# Mutating a minibinder against a DnaB-like helicase domain

The surface this binder covers is mostly helical and ends in a short loop at the target's C-terminus. It combines methionines and aromatic rings with many charged side chains. The target is a DNA helicase DnaB-like N-terminal domain-containing protein from a Gemmatimonadaceae bacterium.

Target sequence: MAGERAASAERELVRMLLHRPAYFEQVIERVGEESFRDPEMRRIFAALVEHGAEVGPDVLAEHLDGDAVVVMQSLLEENGGLDHADETVSGSLSAMHERNLTERMSEIDREMPIASDTQKDELTKEKMALFKELGSLGGGQWWKKFR

Starting minibinder, 77 residues: SDEEEIEFEAMKIVTQLFSHNEGYDPPAYMKISKEEIEKAIEAIKEFKARATTKEDREFYQGLVEGLEDILEELEEQ

The binder meets the target with helix 1, the following loop and helix 4. Each design is compared with the parent, the best design so far, and all mutations are in the binder. Structures and effects alike come from comparing predicted complexes, and none is measured.

## 1. F18M and E65L

This pair is predicted to bind better and becomes the parent. Met18 keeps the phenylalanine's backbone hydrogen bond to target Lys127 and its contacts with Phe131 and Trp143, while trading Arg147 for Phe146. Leu65 lies against target Trp143, as the glutamate did. Flexible methionine and uncharged leucine both plausibly suit this aromatic patch.

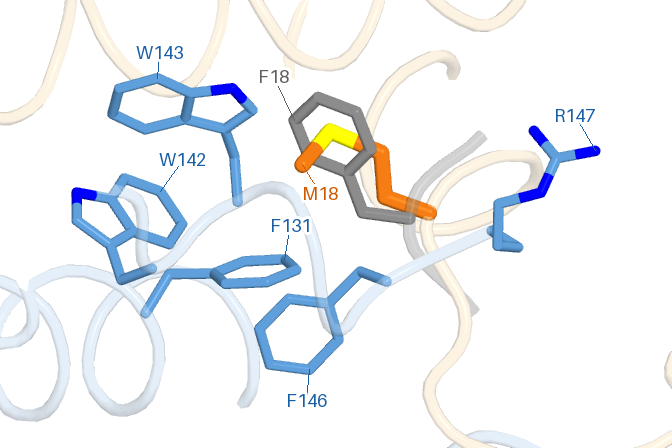
F18M near target Phe131, Trp143 and Phe146, with the old side chain gray, the new one orange and target residues blue. Only one of the repeated predictions is pictured each time, with dashes for its possible hydrogen bonds; the description keeps to bonds found in a majority of the models.

## 2. V14I and G66W

Predicted affinity is far lower, and the model cannot place the binder reliably. In the parent, Val14 touches target Phe131 and Gly66 grazes Trp143. Both mutations add bulk, so crowding is a possible cause.

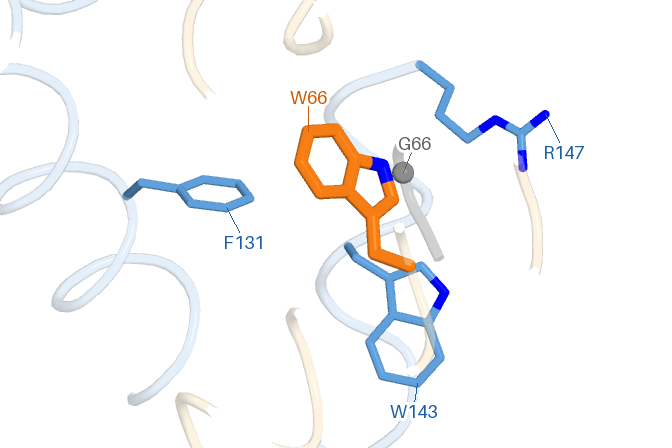
G66W with target Phe131, Trp143 and Arg147.

## 3. S19T and E73D

Computed binding goes down. In the loop, Ser19 hydrogen-bonds to target Asp109 and the Arg147 backbone; Thr19 instead meets Met105, Phe131 and Phe146 and bonds to Lys127. The binder moves, and its Thr15 loses a backbone bond to Lys127. Asp73 keeps the salt bridge to target Arg147, though its shorter reach may encourage the movement.

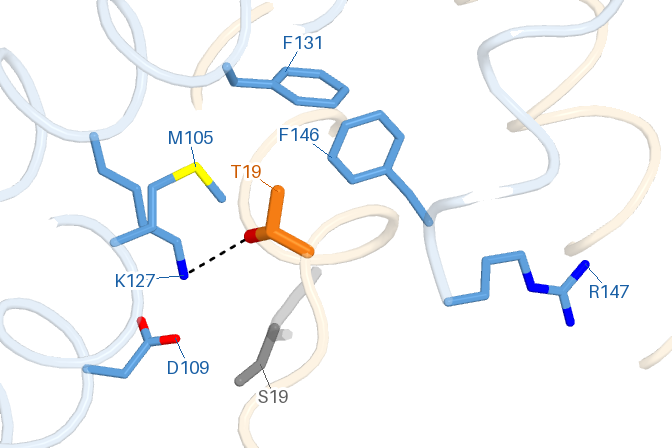
S19T among target Met105, Asp109, Lys127 and Phe146.

## 4. S19E, L63F and L65F

The design is a far poorer predicted binder, with no dependable placement. Glu19 would bring a negative charge near target Asp109, while bulky rings replace the leucines touching target Trp142 and Trp143. Repulsion or crowding could be responsible.

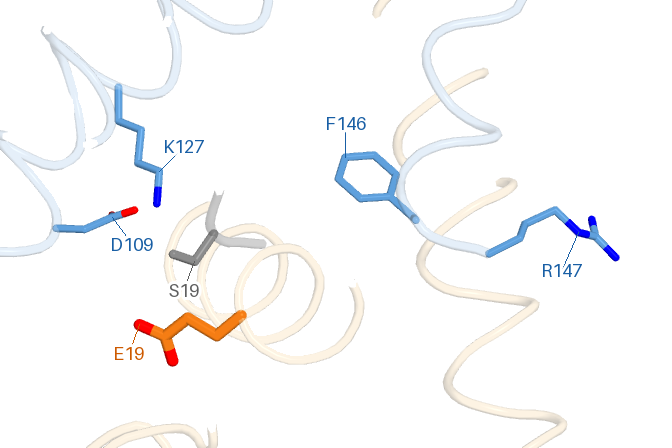
S19E with target Asp109, Lys127 and Arg147.

## 5. S19I and D56E

These mutations are predicted to be strongly deleterious, and the complex becomes uncertain. Isoleucine lacks the hydroxyl that Ser19 offers target Asp109. Glutamate lengthens Asp56, which forms a salt bridge with target Lys132. Either change could matter.

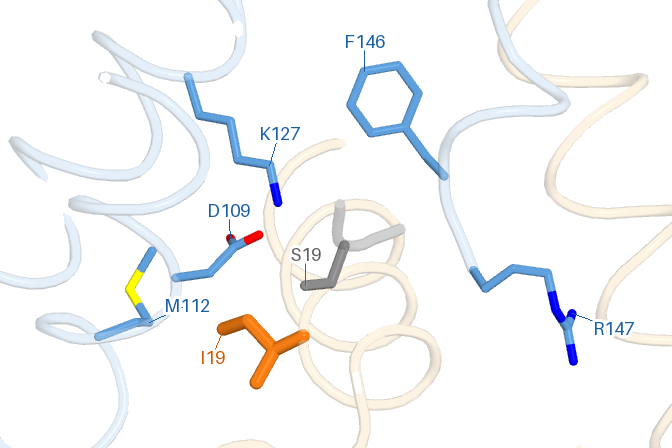
S19I laid onto the parent's pose, near target Asp109 and Lys127.

## 6. F8M and L63Y

Computed binding falls sharply, leaving no trustworthy arrangement to inspect. In helix 1, Phe8 rests against target Asp121, Thr124 and Lys125. Leu63 touches target Trp142, where a larger, more polar tyrosine may fit poorly.

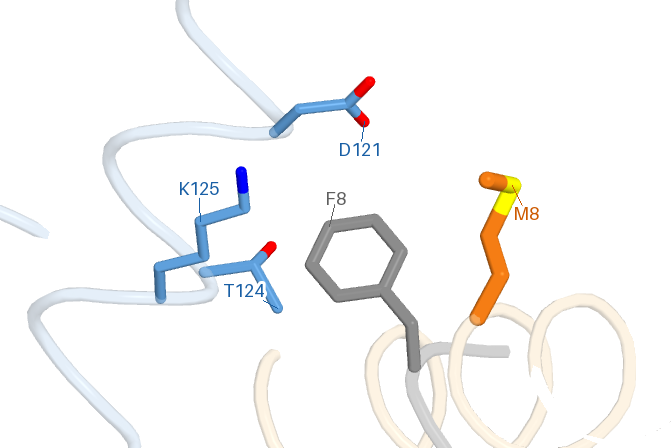
F8M laid onto the parent's pose, beside target Asp121, Thr124 and Lys125.

## 7. M18I, D56V and L63M

This combination is predicted to bind much worse, and its position is unresolved. It puts a branched residue among the target's aromatics at position 18, removes the charge paired with target Lys132 and alters the side chain against Trp142. Their effects cannot be separated.

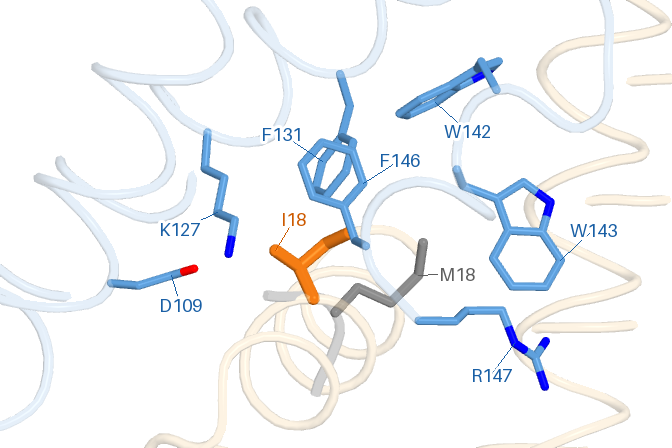
M18I with target Phe131, Trp142, Trp143 and Phe146.

## 8. S19T and Y24R

Predicted affinity is higher, making this the new parent. Thr19 keeps the backbone bond to target Arg147 and rests against Asp109 without serine's hydrogen bond. Tyr24 only brushed Asp109, and Arg24 finds no lasting partner, so these contacts do not explain the gain. Since S19T also appeared in design 3, its accompanying mutation seems to matter.

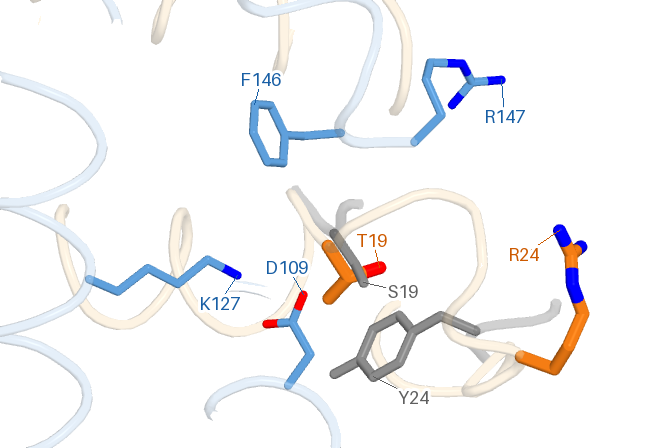
S19T and Y24R with target Asp109, Lys127, Phe146 and Arg147.

## 9. N21E and E73W

The pair is a much poorer predicted binder and cannot be positioned with confidence. Asn21 has no persistent target contact in the parent, whereas Glu73 pairs with target Arg147. Tryptophan cannot form that salt bridge, which may contribute to the loss.

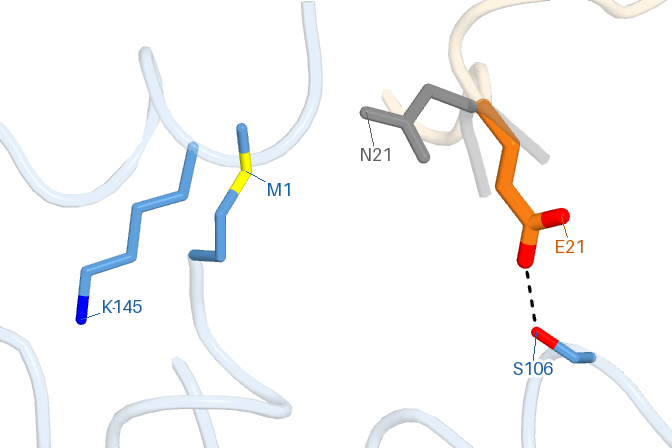
N21E with target Ser106 and Lys145.

## 10. E58D and F59L

These helix 4 mutations are predicted to be neutral, so the parent stays. Residue 58 remains at the fringe, near target Trp142. Leu59 keeps the phenylalanine's contacts with target Phe131 and Lys132, suggesting that a ring is optional here.

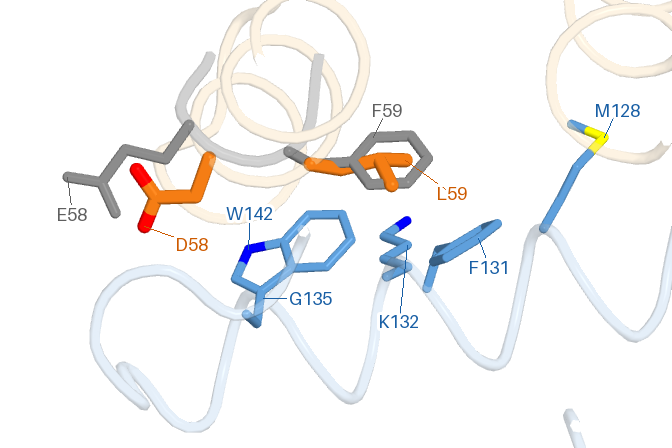
F59L and E58D with target Phe131, Lys132 and Trp142.

## 11. D25K and D56E

Predicted affinity is much lower. Residue 25 makes no regular target contact in either form, but Glu56 loses the salt bridge to target Lys132 despite retaining its charge. The binder also repositions, and its Met11 leaves target Met128.

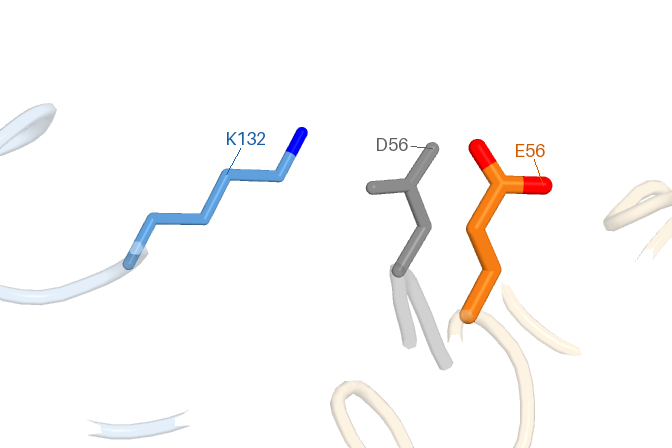
D56E with target Lys132.

## 12. D56E and L65F

Computed binding drops steeply. Phe65 touches target Trp143 as leucine did, while Glu56 again misses Lys132. The recurring loss suggests that this bridge needs aspartate's length, although D56E is never tested alone.

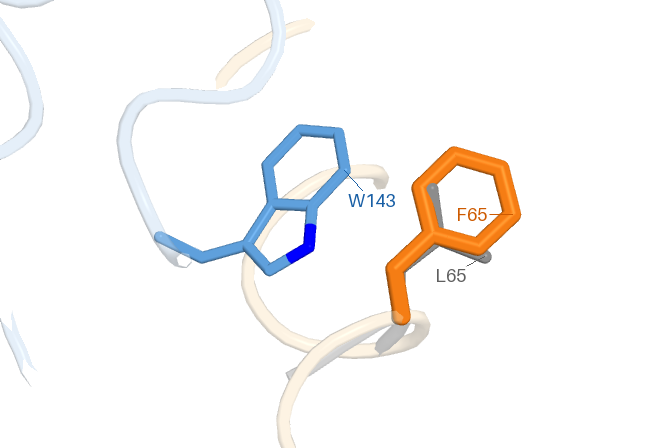
L65F beside target Trp143, with the parent laid onto the new pose.

## 13. F8L and D69S

Predicted affinity is about unchanged, and the parent is retained. Leu8 still touches target Asp121 and Lys125 but loses Thr124. Asp69 only skims target Trp143 in this parent, whereas Ser69 hydrogen-bonds to Arg147. The changes may offset each other, or both may matter little.

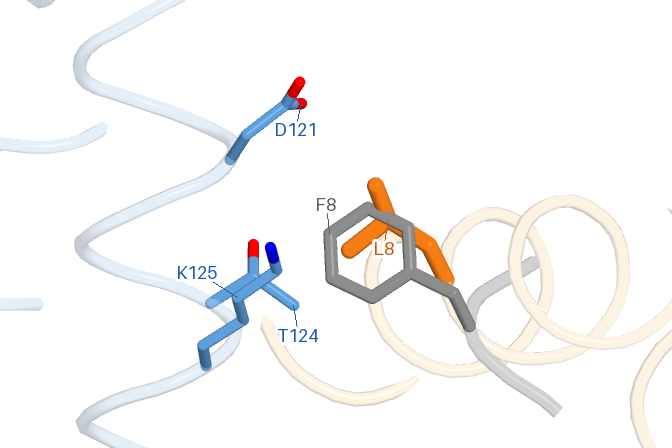
F8L with target Asp121, Thr124 and Lys125.

## 14. F8L, T15A and E58D

The design is predicted to bind better and becomes the parent. Ala15 gives up threonine's contacts with target Met112 and Lys127 but keeps Thr124 and the backbone bond to Lys127. Leu8 retains its neighbors, Asp58 stays peripheral, and binder Lys12 gains target Thr124.

F8L and E58D each appeared in neutral designs, which points toward T15A without isolating it. Small, helix-favoring alanine may let helix 1 settle more comfortably.

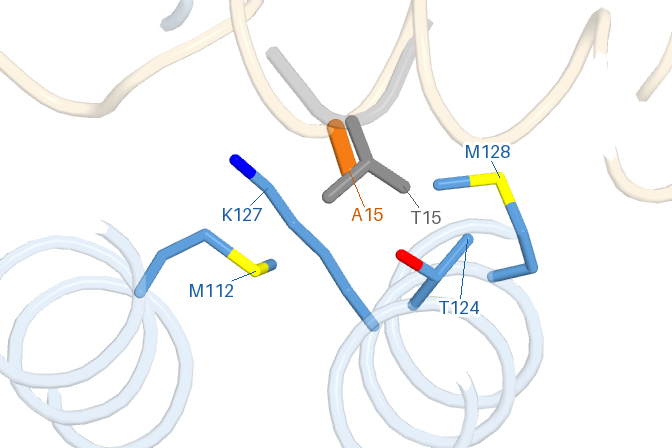
T15A with target Met112, Thr124, Lys127 and Met128.

## 15. V14A and H20F

This pair is predicted to be beneficial and is carried forward. Ala14 largely withdraws from target Met128 and Phe131, while binder Leu63 gains Met128 and Asp69 bridges to target Lys144. Phe20 keeps histidine's contacts with target Thr102 and Phe146 but loses Lys145 and the hydrogen bonds to Ser106 and Asp109. Better nonpolar packing may outweigh those losses.

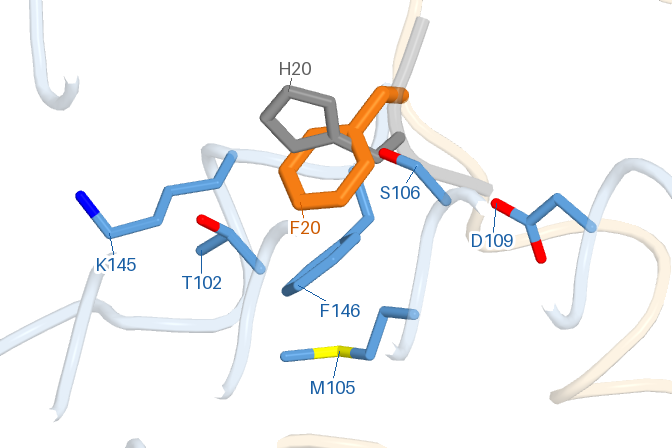
H20F with target Thr102, Ser106, Asp109 and Phe146.

## 16. M11L and F59L

Computed binding holds about level, leaving the parent in place. Leu11 takes over methionine's contact with target Met128. Leu59 keeps target Met128, Phe131 and Lys132 and adds Trp142. Both sites appear to accept another sizeable hydrophobic residue.

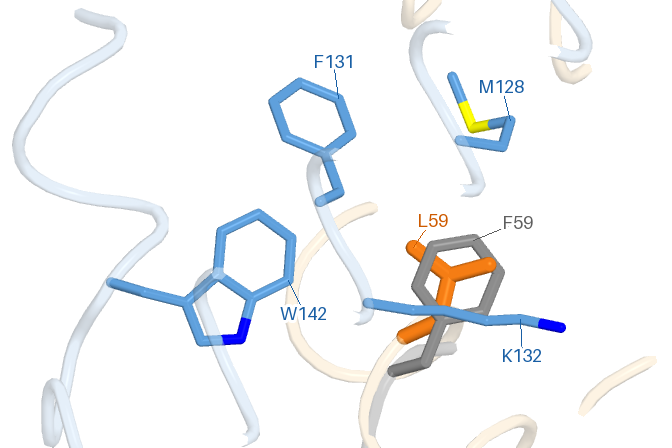
F59L with target Met128, Phe131, Lys132 and Trp142.

## 17. K34I and D69E

The mutations are predicted to be neutral and are not kept. Residue 34, in helix 3, engages the target in neither form. Glu69 preserves the salt bridge to target Lys144, so this site seems more tolerant of length than position 56.

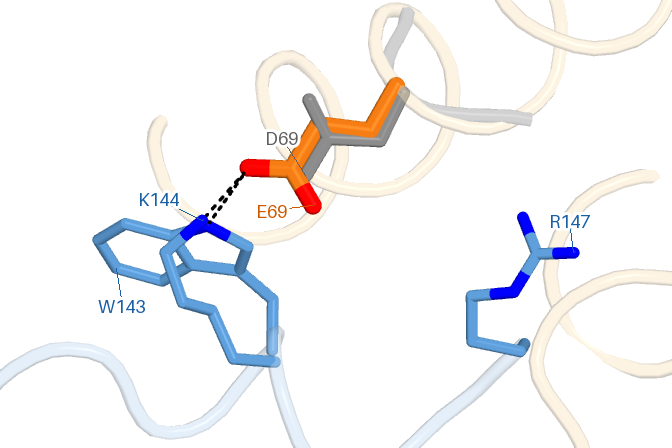
D69E with target Trp143, Lys144 and Arg147.

## What this target wants

Design 15 is the best overall, with a confidently modelled interface and far higher predicted affinity than the start. It carries F8L, V14A, T15A, F18M, S19T, H20F, Y24R, E58D and E65L.

Final sequence: SDEEEIELEAMKIAAQLMTFNEGRDPPAYMKISKEEIEKAIEAIKEFKARATTKEDRDFYQGLVLGLEDILEELEEQ

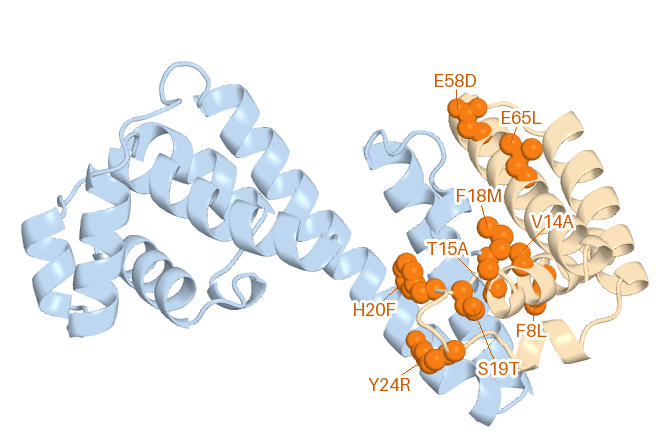
The final complex, with the target pale blue, the binder pale orange and side chains that differ from the start as orange spheres.

The predictions favor a hydrophobic center over target Met128, Phe131, Trp142, Trp143 and Phe146. The binder supplies it with Met18, Leu63, Leu65, methionine or leucine at 11, and phenylalanine or leucine at 59. Phe20 extends this cover to target Thr102, and Leu8 lies against target Asp121 and Lys125.

They also favor small residues nearby: alanine at binder positions 14 and 15, and threonine or serine at 19. The backbones of residues 15 and 18 hydrogen-bond to target Lys127. Around the edge, binder Asp56, Asp69 (or glutamate) and Glu73 pair with target Lys132, Lys144 and Arg147, respectively, while binder Lys12 pairs with target Asp121.

The modelled results argue against replacing binder Asp56 or Glu73, placing glutamate or isoleucine at 19, and adding bulk at 14, 63, 65 or 66. Because every design combines mutations, these single-position preferences remain inferences.